Designing a minibinder against a YhcH/YjgK/YiaL family protein

A tyrosine on a β-strand, flanked in sequence by an arginine and an aspartate, marks the binding site of our target, a YhcH/YjgK/YiaL family protein from Spirochaetota. The binder is a helical protein of 90 residues. All complexes here are modeled, so structures and binding outcomes alike are predictions, not measurements.

Target sequence: MIATNVKRIGRYKGLSPLLDKAIDWILAGGWEALSEGKHEIDGTSLYAIVQRYDSKPIEKCRFETHRNYIDIQMIVSGTEIMEAAEAGSLAVSEPYKPDVEFYSSPAAGGCCSFVCSKGDALVFFPEDAHRPCVAKDGKPEPIHKIVLKVEAV

Starting binder: GEGERLVRRAIEALRRFFAENREIYEEFAMYMKSGAGYNPPYLFGRARRVMPEYAEDFQRVEDEDEEVVRLFLDELEELLRELAEYYRRR

Computed backbone of the complex, before any changes:
Amino acid sequence: MIATNVKRIGRYKGLSPLLDKAIDWILAGGWEALSEGKHEIDGTSLYAIVQRYDSKPIEKCRFETHRNYIDIQMIVSGTEIMEAAEAGSLAVSEPYKPDVEFYSSPAAGGCCSFVCSKGDALVFFPEDAHRPCVAKDGKPEPIHKIVLKVEAV
Amino acid sequence: GEGERLVRRAIEALRRFFAENREIYEEFAMYMKSGAGYNPPYLFGRARRVMPEYAEDFQRVEDEDEEVVRLFLDELEELLRELAEYYRRR
């Protein structure tokens, strides 16, 4: 996984052409004004989902992976906790359904936690199990987020 | 049970709405296909905003235990599959 900022994400170009295209789109700016919902950048290979929701108590949030897409989750406004663990360290809790697989929570200290606020961007590859949307300090708040779906090879 | 009734009511509201609103149907189908739809806070938040008259119904389902929320997600996936066939014929 990569934990970075929308202004510094250019450092991570060179991993793949499609990820480079996603990074260039982020660096160009203007995405803060996009309406809620889906926006295609390169058909089904690269698109953005603009989301508005309230963060939730941790017990309402689940660890997940995606096999066909890399997630770039960017906070436009609000603060939430996003957690990450290597998927092979977690037990699968439900059968795979394209394009999601769910995992049981790790034992205490078995994941990394990130306080994510305006400008923070986290990149989750298919092996990166992640639990987003977690309310900071158990206090739900409005979140404005953009998730880029970048087709994995 | 009561959870099953809540889920059925919410799914029937979505069935009518998606059949009348192809672009919103396609949005939710893409969410499920990409895995994003299995993030309950986002999914229920979006449902409440596109169907404000059913916002309380979606909130009640979201507030249920994980078993009921899982049932809702399974029923939604089935609904979206049925509507894929419906739209393919049009």

That tyrosine is the target's Y53. Substitutions always refer to the binder, and each mutant is made from, and compared with, the best design so far.

We begin with E62K, in helix 4, which comes out far behind in the prediction. The glutamate lies against target K56 and forms a salt bridge with it. The mutant cannot be placed reliably on the target, plausibly because lysine turns that attraction into repulsion.

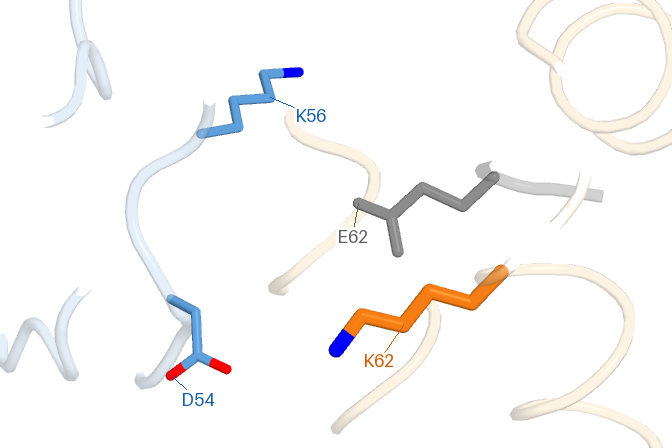
E62K near target D54 and K56, with the old side chain in gray, the new one in orange and target residues in blue. Dashes in these pictures mark polar contacts in a single prediction; only those that persist from model to model count as bonds in the text.

R49D, in helix 3, is computed to be unfavorable. The arginine touches target E36 and R52, making a salt bridge with the first and a hydrogen bond to the backbone of the second. The mutant's placement is uncertain, but a short, negative aspartate would be expected to lose both bonds.

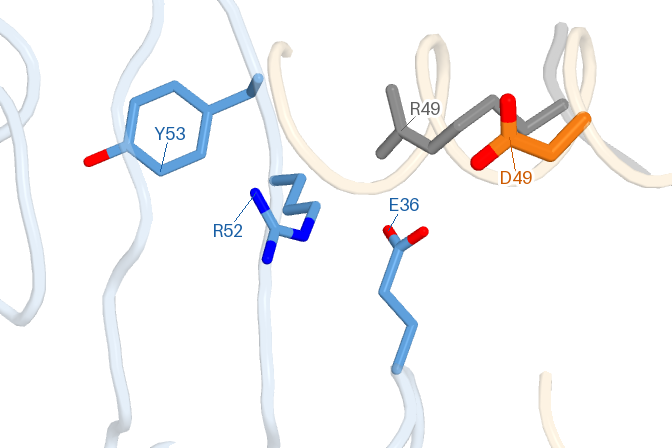
R49D near target E36, R52 and Y53.

E27M, in helix 2, gives a poorer predicted binder, with no dependable binding position. The glutamate only grazes target G37, so its contacts do not explain the result.

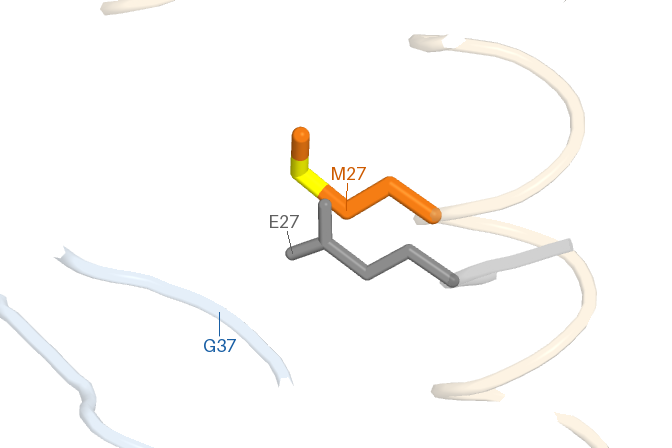
E27M near target G37.

K33W, also in helix 2, is predicted to be damaging. The lysine bonds to target D99 backbone to backbone, which tryptophan could in principle do too. The modeled complex is too uncertain to show what changes.

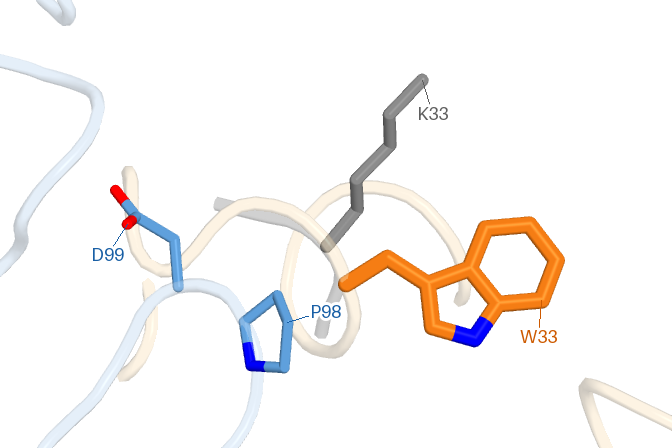
K33W near target P98 and D99, with the mutant laid onto the earlier design's pose.

Together, M30A and R49F fall far behind in the prediction. The methionine, in helix 2, rests on target K38 and Y47. Alanine would leave little to cover them, and phenylalanine cannot replace the arginine's salt bridge to target E36. The mutant finds no convincing placement, and either change could be responsible.

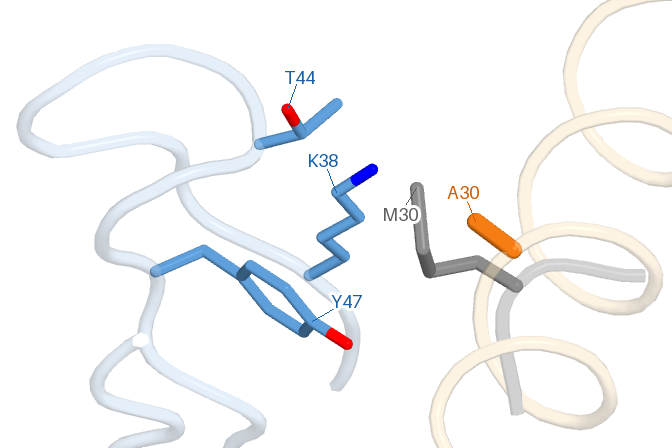
M30A near target K38, T44 and Y47.

Y42M with R70S is predicted to be tolerated, about level with the starting design, which we keep. In helix 3, the tyrosine contacts target I49 and Q51, while methionine keeps only Q51. In helix 5, serine gives up a salt bridge to target E94 but also removes a positive charge from beside target R62. Losses and gains may cancel.

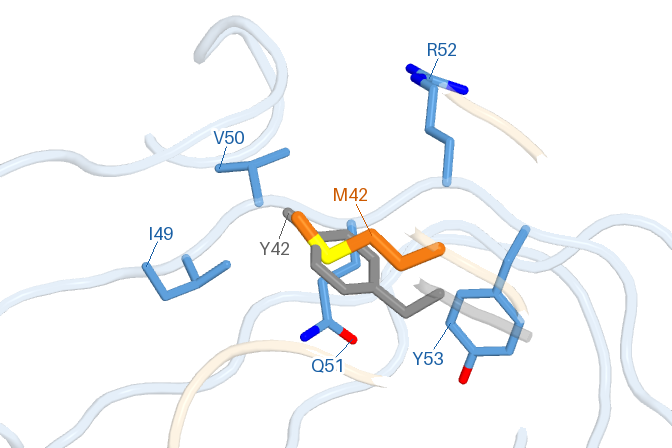
Y42M near target I49, V50, Q51, R52 and Y53.

M30F comes out far ahead in the prediction and becomes the best design so far. Phenylalanine meets the same target residues as methionine, K38 and Y47. A broad, rigid ring probably fits better against the tyrosine and the hydrocarbon stem of the lysine. Other contacts shift too: binder N39 gains a hydrogen bond to target Q51, and binder S34 loses one to target Y47.

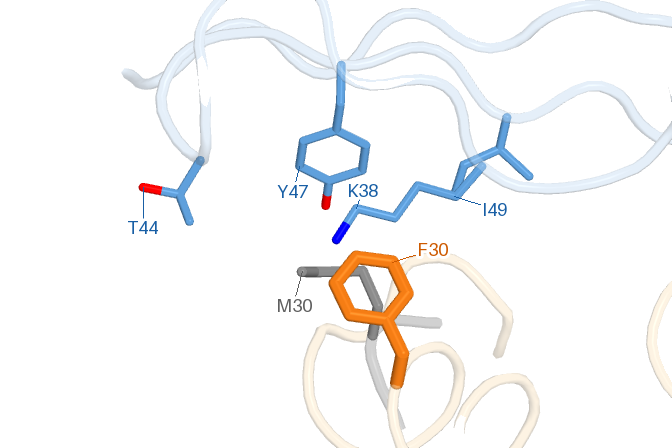
M30F near target K38, T44, Y47 and I49.

F30E with D74S is computed to be strongly unfavorable. Glutamate forms a salt bridge with target K38 but no longer covers Y47, while serine, in helix 5, loses the aspartate's salt bridge to target K97. The new ion pair seems a poor trade for aromatic packing, though the two losses cannot be separated.

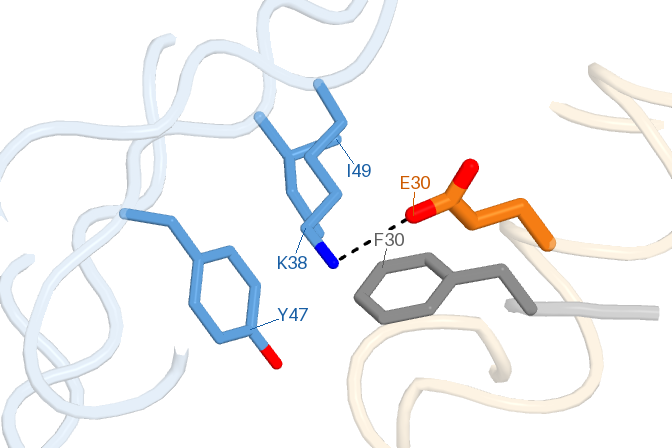
F30E near target K38, Y47 and I49.

Combining K33R and G35E yields a poorer predicted binder. Arginine loses the lysine's light touch on target P98 and D99. The glutamate, replacing a loop glycine, brushes target Y69, D99 and K149. An acid so near D99 may be unwelcome, but neither change is tested alone.

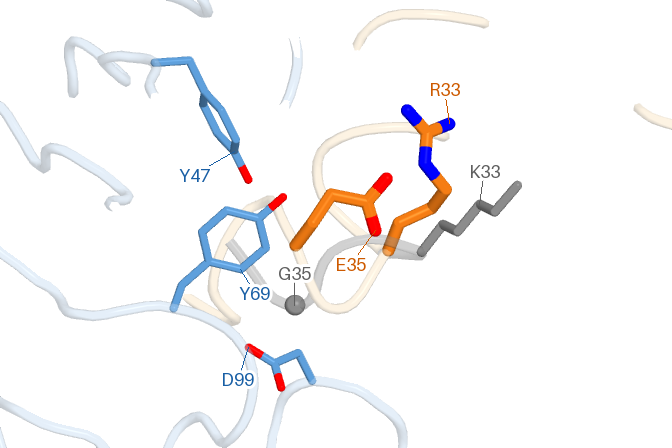
G35E and K33R near target Y47, Y69 and D99.

P41V with L73I is predicted to be advantageous, and both are carried forward. Valine, in helix 3, sits on target Y53, K56 and C133, as proline does. Isoleucine, in helix 5, loses the leucine's faint contact with target R62. The branched valine may fill its pocket better, although the credit belongs to the pair.

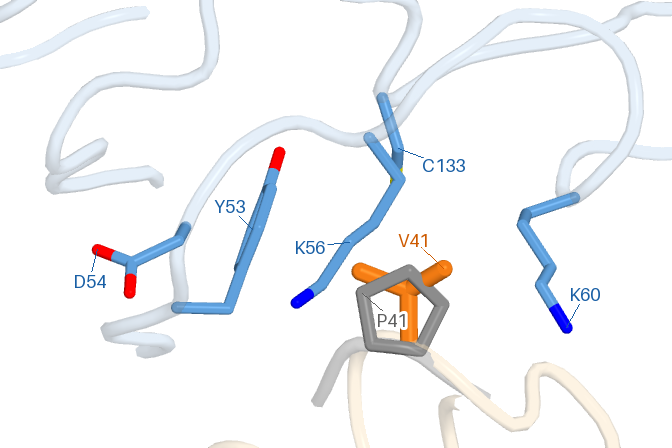
P41V near target Y53, D54, K56, K60 and C133.

The prediction puts Y42D far behind. In the best design so far, this tyrosine lies on target Q51, Y53 and C133 and hydrogen-bonds to K145. The mutant has no trustworthy placement. Since methionine is tolerated here in an earlier background, the likely trouble is putting a small, charged group where a large, mostly nonpolar one fits.

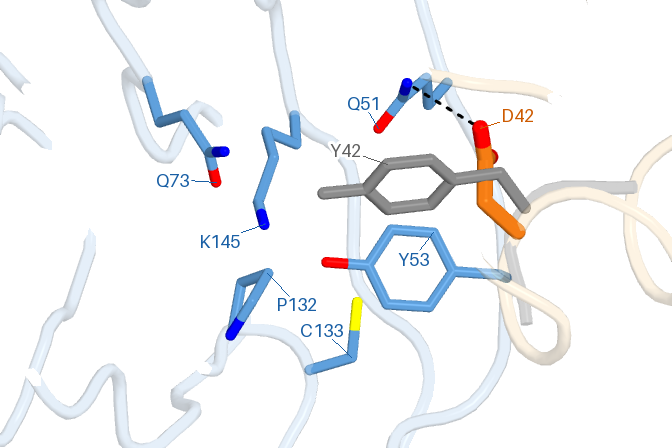
Y42D near target Q51, Y53, Q73, P132, C133 and K145.

R49K with E66D is computed to be unfavorable. Lysine keeps the salt bridge to target E36 but loses the arginine's packing on E36 and R52. In helix 5, aspartate withdraws from the like-charged target E94 and makes no lasting contact. Charge alone may not suffice at position 49, though the second substitution could contribute.

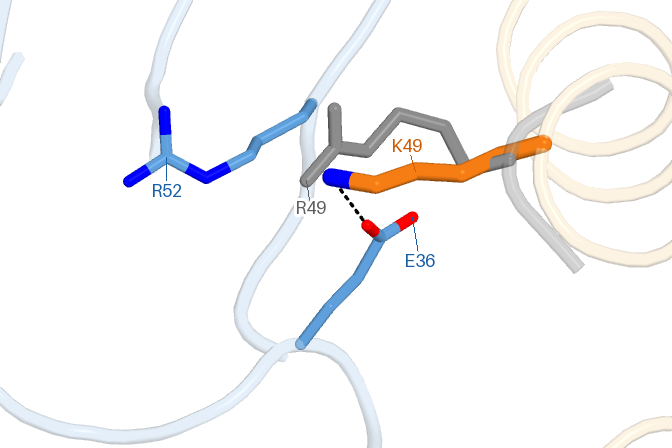
R49K near target E36 and R52.

A47L, in helix 3, gives a better predicted binder and is kept. Neither alanine nor leucine touches the target consistently, so the contacts offer no explanation. Leucine might steady the binder's own fold.

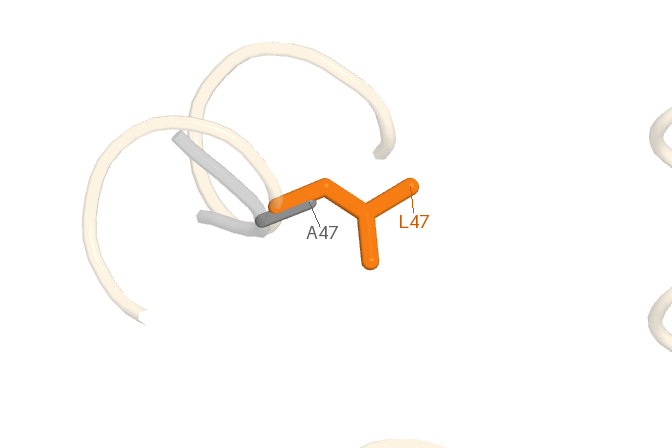
A47L, with no target residue close enough to be drawn.

G35Y is predicted to be severely damaging. Glycine lightly touches target P98, D99 and V100, whereas tyrosine makes no stable contact, and the neighboring binder S34 loses its backbone hydrogen bond to target D99. The loop probably needs glycine's small size or flexibility.

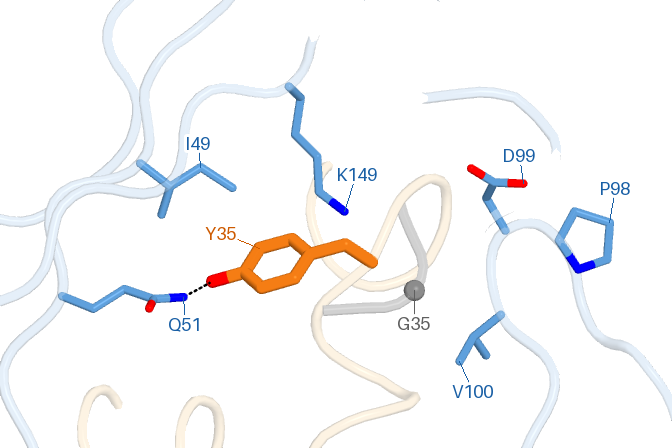
G35Y near target I49, Q51, P98, D99, V100 and K149.

A36S with R46V comes out behind in the prediction. In the loop, alanine grazes target I49, and serine adds only faint contacts with Q51 and K149. In helix 3, valine loses the arginine's packing and salt bridge with target E36. That is a plausible cost, but the bond from binder S34 to target D99 also disappears.

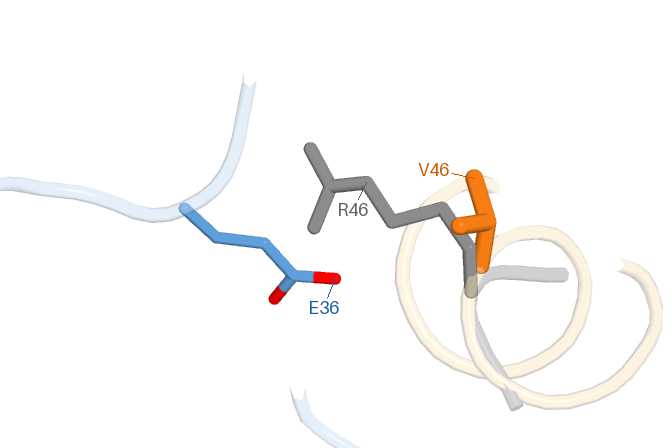
R46V near target E36.

K33D is a poorer predicted binder. Aspartate skims target P98 and D99 just as lysine does, while binder R49 stops packing on target E36. Repulsion from D99 is possible, but it would not account for the earlier tryptophan or arginine results.

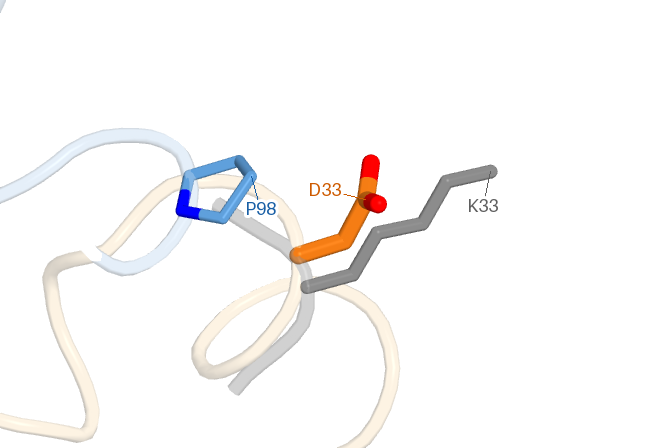
K33D near target P98.

The best design overall carries M30F, P41V, A47L and L73I. It comes out far ahead of the starting design in the prediction, with a confidently modeled interface.

Final binder: GEGERLVRRAIEALRRFFAENREIYEEFAFYMKSGAGYNPVYLFGRLRRVMPEYAEDFQRVEDEDEEVVRLFIDELEELLRELAEYYRRR

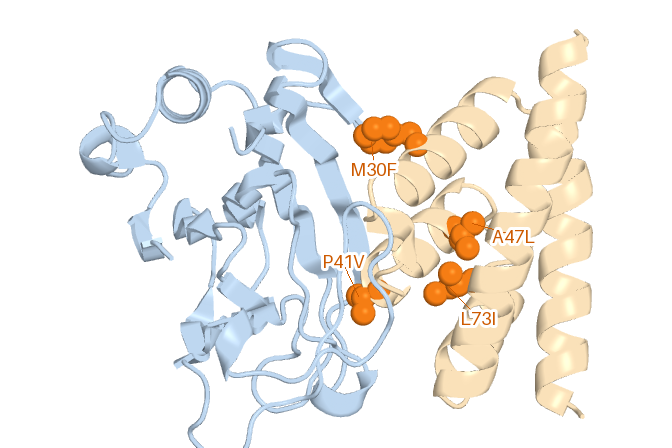
The final complex, with the target in pale blue, the binder in pale orange and side chains that differ from the start as orange spheres.

Against this target, the predictions favor nonpolar packing on two patches. Target K38 and Y47 are best served by phenylalanine at binder position 30. Target Y53 and C133 take a compact residue at 41 and a large one at 42, valine and tyrosine in the best design. Around these patches the predictions favor complementary charges: arginines at binder 46 and 49 for target E36, and glutamate at binder 62 for target K56.

They also favor keeping binder K33 and G35 beside the target's D99 loop, E27 in helix 2, and leucine at 47, away from the interface. The changes to avoid, by these predictions, are reversing the charge at 49 or 62, putting an acid at 33 or 42, giving up the ring at 30, and adding bulk at 35.